# Designing a nanobody against a SpoIIAA-like protein

The target is a SpoIIAA-like protein from Comamonadaceae, and the sequence used here may represent one domain of it.

Target sequence: MGFQVDINRFVDYMEVVVSGPSDIKSFVDLVHDIEEDSLSWADRKVLVDLRHVAGQLDATEQVFLGELVAQQLPHLEKVASVVPAEQITRNSEAAARTHGMQLRVFVSHDEAVSWLREGAAA

The binder is a nanobody (VHH) of 125 residues. Both chains are numbered sequentially, so positions do not follow an antibody numbering scheme.

Starting nanobody: DVQLVESGGGLVQPGGSLRLSCAASGRSFSRRRVGWFRQAPGKAREFVVAIDRYGDTDDAVSLEGRFTISRDNAKNTVYLQINSLRPEDTAVYYCASLRNLISSSNYYDENVYYWGQGTLVTVSS

Structure prediction before any mutation:
């Protein structure tokens, strides 16, 4: 009933690949799982790949999710999500930014990775 | 913090059955993935079976379905039913609270948050 995930560790970010049906409860559970597990991850940069999630949250739910990410994940430096091009919106991104969280939504996995790596010229 | 206490271990004959219990203190146990591991004398600890918060289970293929996990969230307890016991099942059995973000087949010690103290199961003819 909830999401299925695959975790991929990269040198400078963690990738969470998500599949399953979209609903607000599944996303809330995902945020809580990321909050708890990421406390022990070496990196504070996370990519969440949502391209295989079926369906889309409505605008109100997207705002709530952005606020939740900012509230629950302040220890993360950057969170990128990747969505299908037809689903891209800025509601969660804007809500998170209002609360001081660097959350950005992309349609390109490569662009998301590039953004996560900005400022990490080591 | 969560404390995990296993019980139900003991001496049993081959072909017998045992039910192990893992009682947890703490309010987040119902949202946790929980697993059973075992460590036979002289061997590394190995994964047996896990259950997620939705009740979906995953088990070690080599155990041939003889190990069934279940949970009772009202009692904050997880159970392991062991059937058709064999001498090679002799081990200390550990309850473990696991990360929820685990890829399939990645039930390693590094993904355990909390271990129980263990309960000994001895199978002898």
């Amino acid at each position: 009933m909830g999401f299925q995930v695959d975790i991929n560790r990269f040198v400078d970010y963690m990738e969470v690949v998500v599949s399953g049906p979209s609903d607000i409860k599944s996303f809330v559970d995902l945020v809580h799982d990321i909050e708890e597990d990421s406390l022990s991850w070496a990196d504070r940069k996370v990519l969440v790949d949502l391209r295989h999630v079926a369906g889309q949250l409505d605008a109100t739910e997207q705002v709530f999710l952005g606020e939740l990410v900012a509230q629950q994940l302040p220890h993360l430096e950057k969170v990128a999500s990747v969505v299908p091009a037809e689903q891209i919106t800025r509601n969660s991104e804007a809500a998170a930014r209002t609360h001081g969280m660097q959350l950005r939504v992309f349609v390109s996995h490569d662009e998301a990775v590039s953004w996560l790596r900005e400022g990490a010229a080591a | 913090d969560v404390q995990l206490v296993e019980s139900g271990g003991g001496l049993v004959q081959p072909g017998g059955s045992l039910r192990l219990s893992c009682a947890a203190s703490g309010r987040s146990f119902s949202r946790r993935r929980v697993g059973w591991f075992r460590q036979a004398p002289g061997k590394a600890r190995e994964f047996v079976v896990a259950i997620d918060r939705y009740g979906d289970t995953d088990d070690a293929v080599s155990l041939e379905g003889r190990f069934t996990i279940s949970r009772d969230n009202a009692k904050n307890t997880v159970y392991l039913q062991i059937n058709s016991l064999r001498p090679e099942d002799t081990a200390v059995y550990y309850c473990a609270s696991l990360r929820n973000l685990i890829s399939s087949s990645n039930y390693y010690d590094e993904n355990v948050y909390y271990w129980g103290q263990g309960t000994l199961v001895t199978v002898s003819s």

The site on the target combines an acidic helical face, bearing Asp29, Asp33, Glu36 and Asp37, with the N-terminal residues and the strand that follows them. Val5, Ile7, Val16, Ile34 and Trp41 give it a hydrophobic patch. The nanobody approaches with all three of its binding loops, CDR1, CDR2 and CDR3.

All structures and binding effects described here are computed, and none has been measured. Each variant is built on the best design so far, called the incumbent, and is compared with it.

## Asn100Gly

Asn100, in the binder's CDR3, lies against target Asp33 and forms a hydrogen bond with it. With glycine in its place, the variant ranks lower, and the starting design remains the incumbent.

The prediction yields no reliable binding arrangement, so there are no new contacts to examine. Glycine removes the side-chain amide and makes the backbone more flexible, and either change could unsettle the loop.

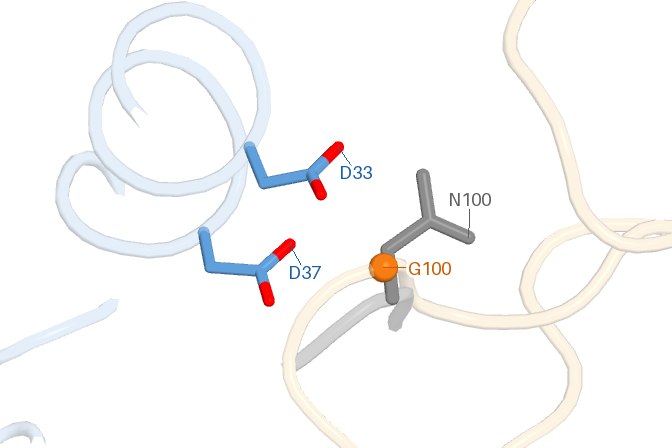
Asn100Gly beside target Asp33 and Asp37, with the old side chain in gray, the new residue in orange and target residues in blue. In every panel, a dashed line is a polar contact in that particular model; the discussion ignores those that don't recur across predictions.

## Ser28Gly + Asp56Asn

Neither Ser28 in the binder's CDR1 nor Asp56 in its CDR2 makes a consistent contact with the target. When both are replaced, the modelled interface improves, and the pair is carried forward.

Gly28 still has no regular partner, while Asn56 just grazes target Met1, so the contacts explain little. Removing a negative charge near an acidic surface is a plausible benefit, but the effects of the two substitutions cannot be separated.

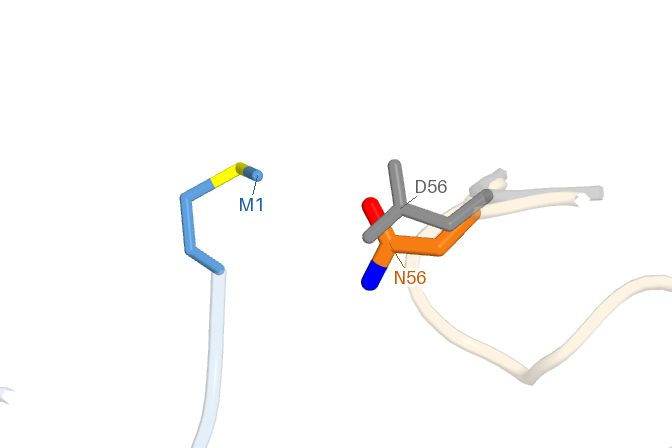
Asp56Asn shown with target Met1.

## Tyr54Lys + Asn56Trp

Both positions belong to the binder's CDR2. Tyr54 rests on target Met1 and Gly2 and hydrogen-bonds to Asp29, whereas Asn56 only brushes Met1. The modelled interaction gets weaker with this pair, and the incumbent stays.

The variant cannot be placed on the target with confidence. Lysine might seem a natural partner for an aspartate, but it lacks tyrosine's flat packing surface, and tryptophan adds considerable bulk nearby. Either substitution could be responsible.

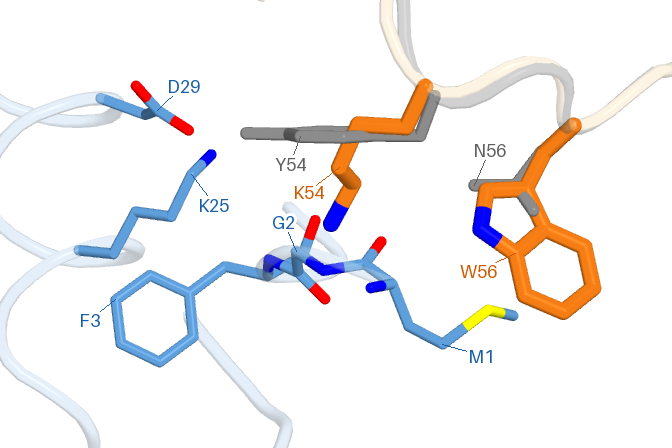
Tyr54Lys + Asn56Trp laid onto the earlier design's pose, near target Met1, Gly2, Phe3, Lys25 and Asp29.

## Asn100Gln + Leu101Pro

In the incumbent, binder Asn100 contacts target Asp33 and also makes a backbone hydrogen bond to Asp37. Its neighbour Leu101 nestles among target Val5, Ile7, Asp33, Ile34, Asp37 and Trp41, and its backbone bonds to Asp37 too. This variant ranks far lower and is discarded.

No dependable pose emerges. Proline has no backbone NH to donate and restricts the shape of the loop, while glutamine holds its amide one carbon farther out than asparagine. Both could disturb this closely fitted segment, and their shares of the loss are unknown.

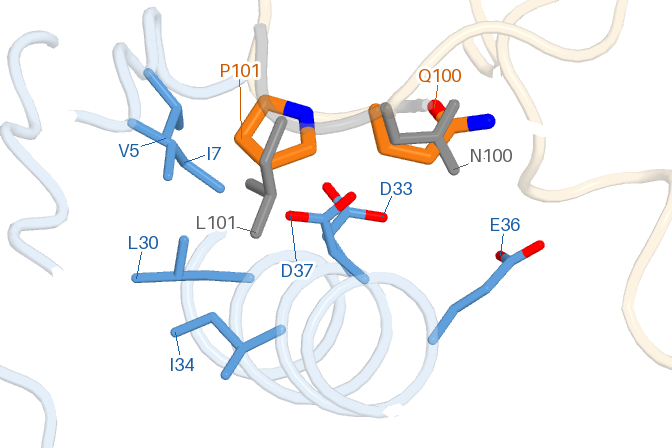
Asn100Gln + Leu101Pro with target residues including Val5, Ile7, Asp33, Ile34 and Asp37.

## Arg99Lys

Arg99 in the binder's CDR3 lies against target Asp37 and hydrogen-bonds to that residue's backbone and to Ser40. It also sits close to target Arg9, which carries the same charge. Lysine makes the modelled interaction stronger, and this variant becomes the incumbent.

Lys99 keeps the packing on Asp37 and the bond to Ser40. The bond to the Asp37 backbone disappears, but so does the close approach to Arg9. The shorter side chain probably relieves repulsion while keeping a positive charge near the acidic helix.

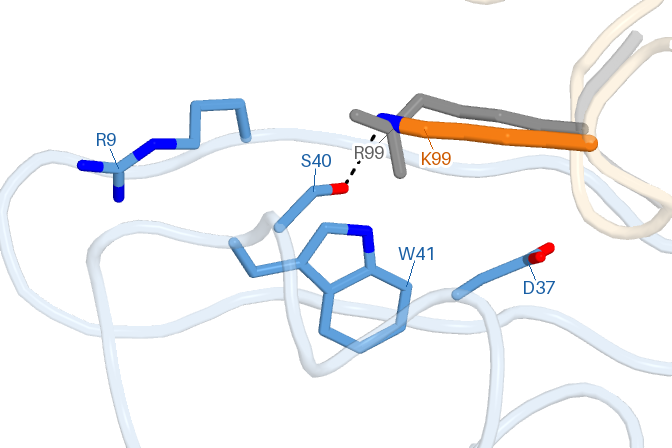
Arg99Lys with target Arg9, Asp37, Ser40 and Trp41.

## Tyr54Ile + Tyr113Asn

Binder Tyr54 covers target Met1 and Gly2 and bonds to Asp29. Tyr113, in CDR3, lies against target Glu36 and hydrogen-bonds to its backbone and to Asp37. Replacing both tyrosines makes the modelled interface deteriorate sharply, so neither substitution is kept.

The model finds no convincing way to seat this variant. Isoleucine has no side-chain hydrogen-bond donor, and asparagine has much less reach than tyrosine. Contacts at opposite ends of the helical face may therefore be lost together, although this variant cannot show which matters more.

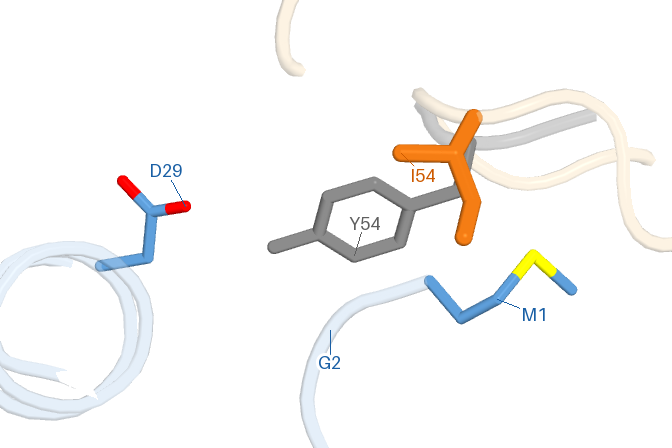
Tyr54Ile from the double variant, laid onto the earlier design's pose beside target Met1, Gly2 and Asp29.

## Ile102Thr

Ile102 in the binder's CDR3 makes only glancing contact with target Val5 and Ile7. The threonine variant ranks lower, leaving the incumbent unchanged.

Thr102 touches the same residues just as lightly, but binder Ser103 loses its hydrogen bond to the backbone of target Ile7. Isoleucine may help hold this part of the loop against the strand. A residue with little direct contact can still matter through its neighbours.

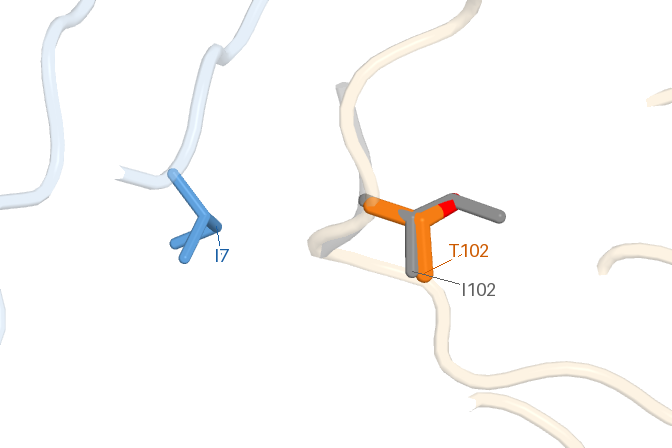
Ile102Thr next to target Ile7.

## Tyr54Ile

Here binder Tyr54 is replaced alone, in a design where it packs against target Met1 and Gly2 and bonds to Asp29. The modelled interaction becomes much weaker, and tyrosine is retained.

Ile54 still touches Met1, but the contacts with Gly2 and Asp29 are gone. A new salt bridge between binder Arg31 and target Asp33 does not compensate. Hydrophobic bulk alone appears insufficient here. This substitution could also account for the loss in the preceding pair, which leaves the importance of Tyr113 unresolved.

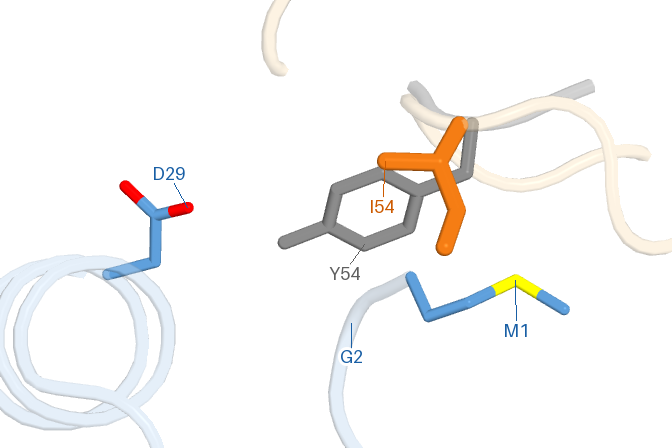
Tyr54Ile with target Met1, Gly2 and Asp29.

## Leu101Arg

Binder Leu101 occupies the patch formed by target Val5, Ile7, Ile34 and Trp41, with Asp33 and Asp37 alongside. Arginine at this position ranks far lower and is not adopted.

No trustworthy complex is predicted. Although the nearby aspartates could attract a positive charge, the leucine side chain sits among largely nonpolar groups. Arginine is probably too long for that space and costly to strip of water.

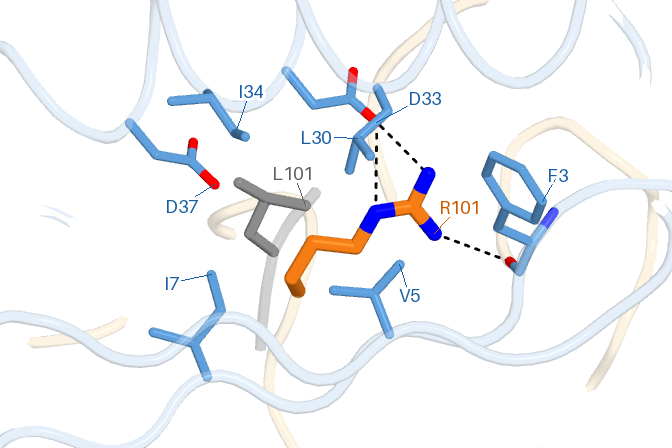
Leu101Arg among target residues including Val5, Ile7, Asp33, Ile34 and Asp37.

## Leu101Tyr

This substitution puts an aromatic ring where binder Leu101 meets target Val5, Ile7, Ile34 and Trp41. The modelled interface deteriorates greatly, and the incumbent keeps its leucine.

The variant's placement is too uncertain to assign contacts. Tyrosine offers plenty of nonpolar surface, but its ring is large and rigid and ends in a polar hydroxyl. Together with the arginine result, this suggests that room here is limited.

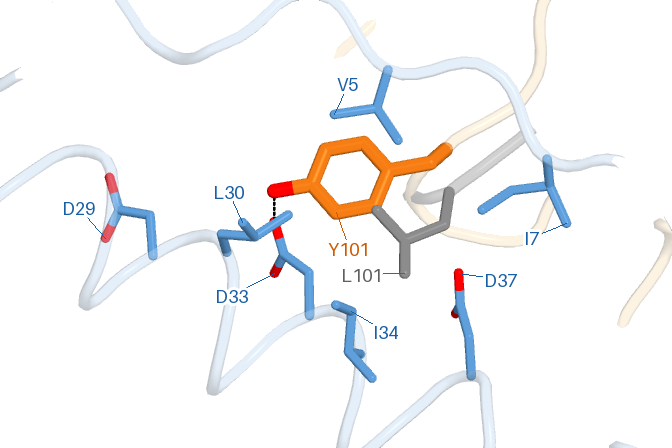
Leu101Tyr among target residues including Val5, Ile7, Leu30, Asp33, Ile34 and Asp37.

## Leu101Val

Valine is one carbon smaller than binder Leu101, which reaches target Val5 and Ile7 as well as Asp33, Ile34, Asp37 and Trp41. This variant ranks higher and takes over as the incumbent.

Val101 gives up Val5 and Ile7 and gains target Val16, while keeping the other packing contacts and the backbone bond to Asp37. Binder Ser103 now also rests against target Asp6. A compact aliphatic side chain seems to let the loop settle more comfortably, consistent with the poor showing of the larger residues.

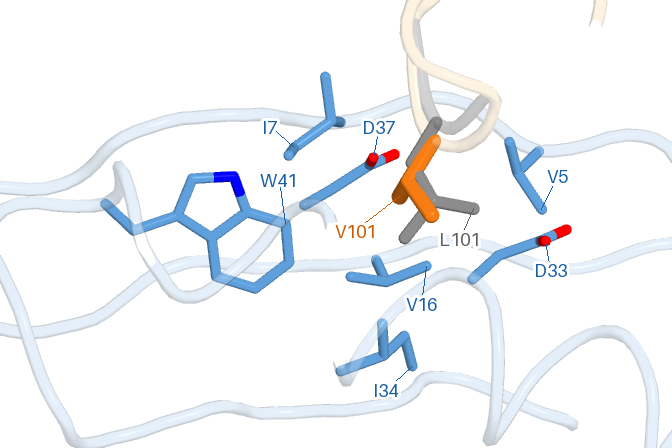
Leu101Val with target Val5, Ile7, Val16, Asp33, Ile34, Asp37 and Trp41.

## Asn56Arg

In the current incumbent, binder Asn56 hydrogen-bonds to the backbone of target Met1. With arginine, the modelled interaction gets stronger, and the substitution is carried forward.

Arg56 bonds instead to the backbone of target Gly2 and Phe3. Its length and its guanidinium donors are well suited to reaching exposed carbonyl oxygens. The position has now gone from negative through neutral to positive, which may also suit the acidic site, although Arg56 forms no salt bridge.

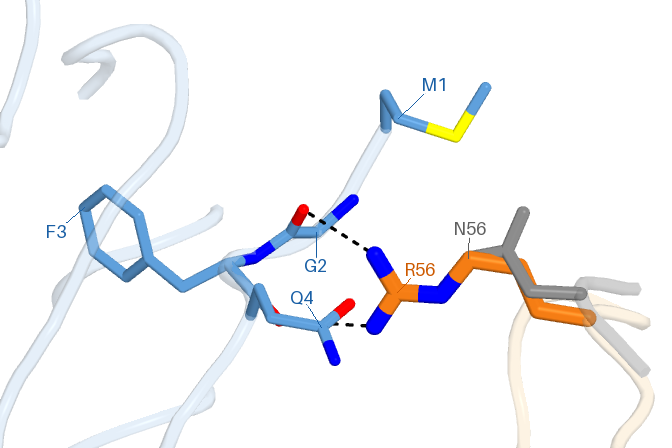
Asn56Arg beside target Met1, Gly2, Phe3 and Gln4.

## Asn100Gly with Lys99 and Val101 alongside

This substitution recurs with different neighbours on both sides. Binder Asn100 still packs against and hydrogen-bonds to target Asp33, and its backbone bonds to Asp37. The glycine variant ranks far lower, so asparagine stays.

This time the contacts can be read. Gly100 preserves the backbone bond to Asp37 but loses Asp33 entirely, and an added bond from binder Arg56 to the target Met1 backbone does not make up for it. The results in both backgrounds suggest that the asparagine side chain itself matters.

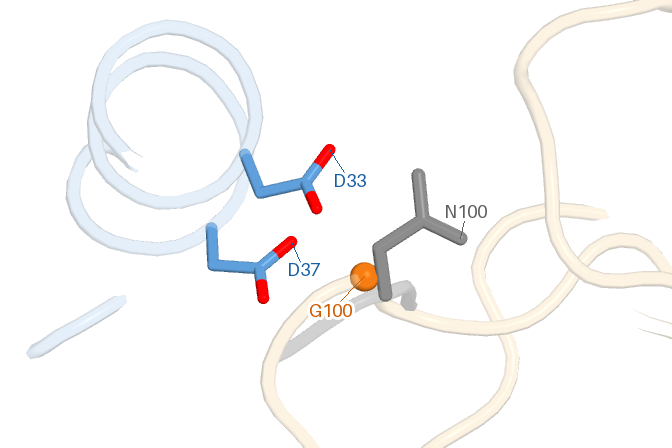
Asn100Gly with target Asp33 and Asp37.

## Arg53Asn

Arg53 in the binder's CDR2 lies against target Asp29 and forms salt bridges with Asp29 and Asp33. On changing it to asparagine, the modelled interface deteriorates markedly, and the incumbent stands.

Asn53 makes no lasting contact with the target. Binder Arg31 picks up a salt bridge to Asp33, but that is not enough. A short, neutral side chain apparently cannot replace a long cation that spans neighbouring turns of the acidic helix.

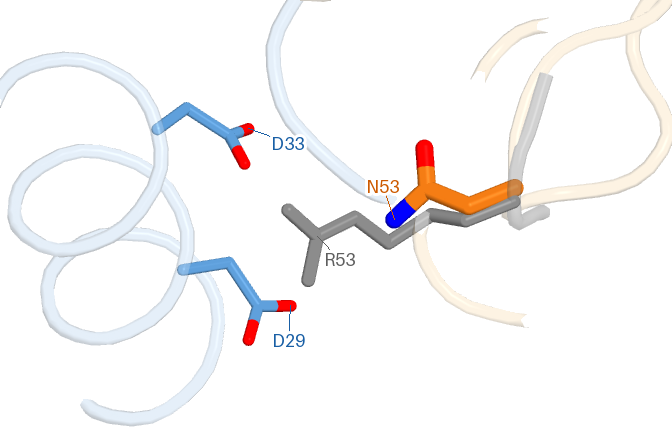
Arg53Asn facing target Asp29 and Asp33.

## Tyr54Gln

Binder Tyr54 now packs against target Gly2 and keeps its hydrogen bond to Asp29. Glutamine leaves the modelled interaction much weaker and is not kept.

Gln54 still touches Gly2 but makes no bond to Asp29, even though its amide can act as a donor. As with isoleucine, some packing survives and the polar contact is lost. Tyrosine's rigid ring probably positions its hydroxyl in a way that these alternatives cannot match.

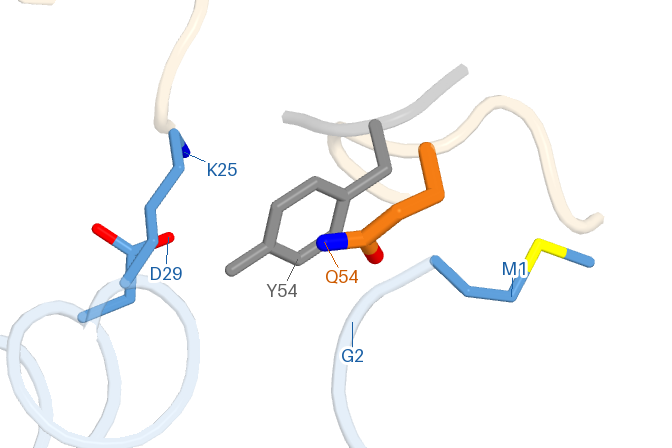
Tyr54Gln with target Met1, Gly2, Lys25 and Asp29.

## The resulting design and what the target wants

The best design overall carries Ser28Gly + Asp56Arg + Arg99Lys + Leu101Val relative to the start. It ranks far higher than the starting nanobody, and its interface is predicted with confidence.

Final nanobody: DVQLVESGGGLVQPGGSLRLSCAASGRGFSRRRVGWFRQAPGKAREFVVAIDRYGRTDDAVSLEGRFTISRDNAKNTVYLQINSLRPEDTAVYYCASLKNVISSSNYYDENVYYWGQGTLVTVSS

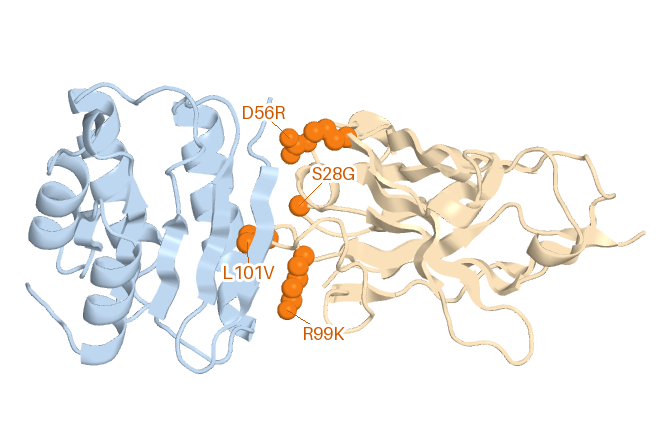
The whole final complex, with the target in pale blue, the binder in pale orange and side chains that differ from the start as orange spheres.

Along the acidic helix, the predictions favor positive charges and well-placed hydrogen-bond donors: binder Arg53 for target Asp29 and Asp33, Tyr54 for Asp29, and Asn100 for Asp33. At binder position 99 they prefer lysine, which reaches target Ser40 without crowding Arg9. Binder Arg32 and Tyr113 also engage target Glu36, and Tyr113 bonds to Asp37, but neither is tested alone.

Against the hydrophobic patch, the predictions favor a small aliphatic residue at binder position 101, preferably valine, with its backbone free to bond to target Asp37. Beside it, Ile102 appears to support the bond from Ser103 to the target's strand. At the target's N-terminus, they favor a long donor such as binder Arg56.

The changes to avoid, according to these models, are large or charged side chains at position 101, threonine at 102, and substitutions at 53, 54 or 100 that give up the contacts with target Asp29 and Asp33.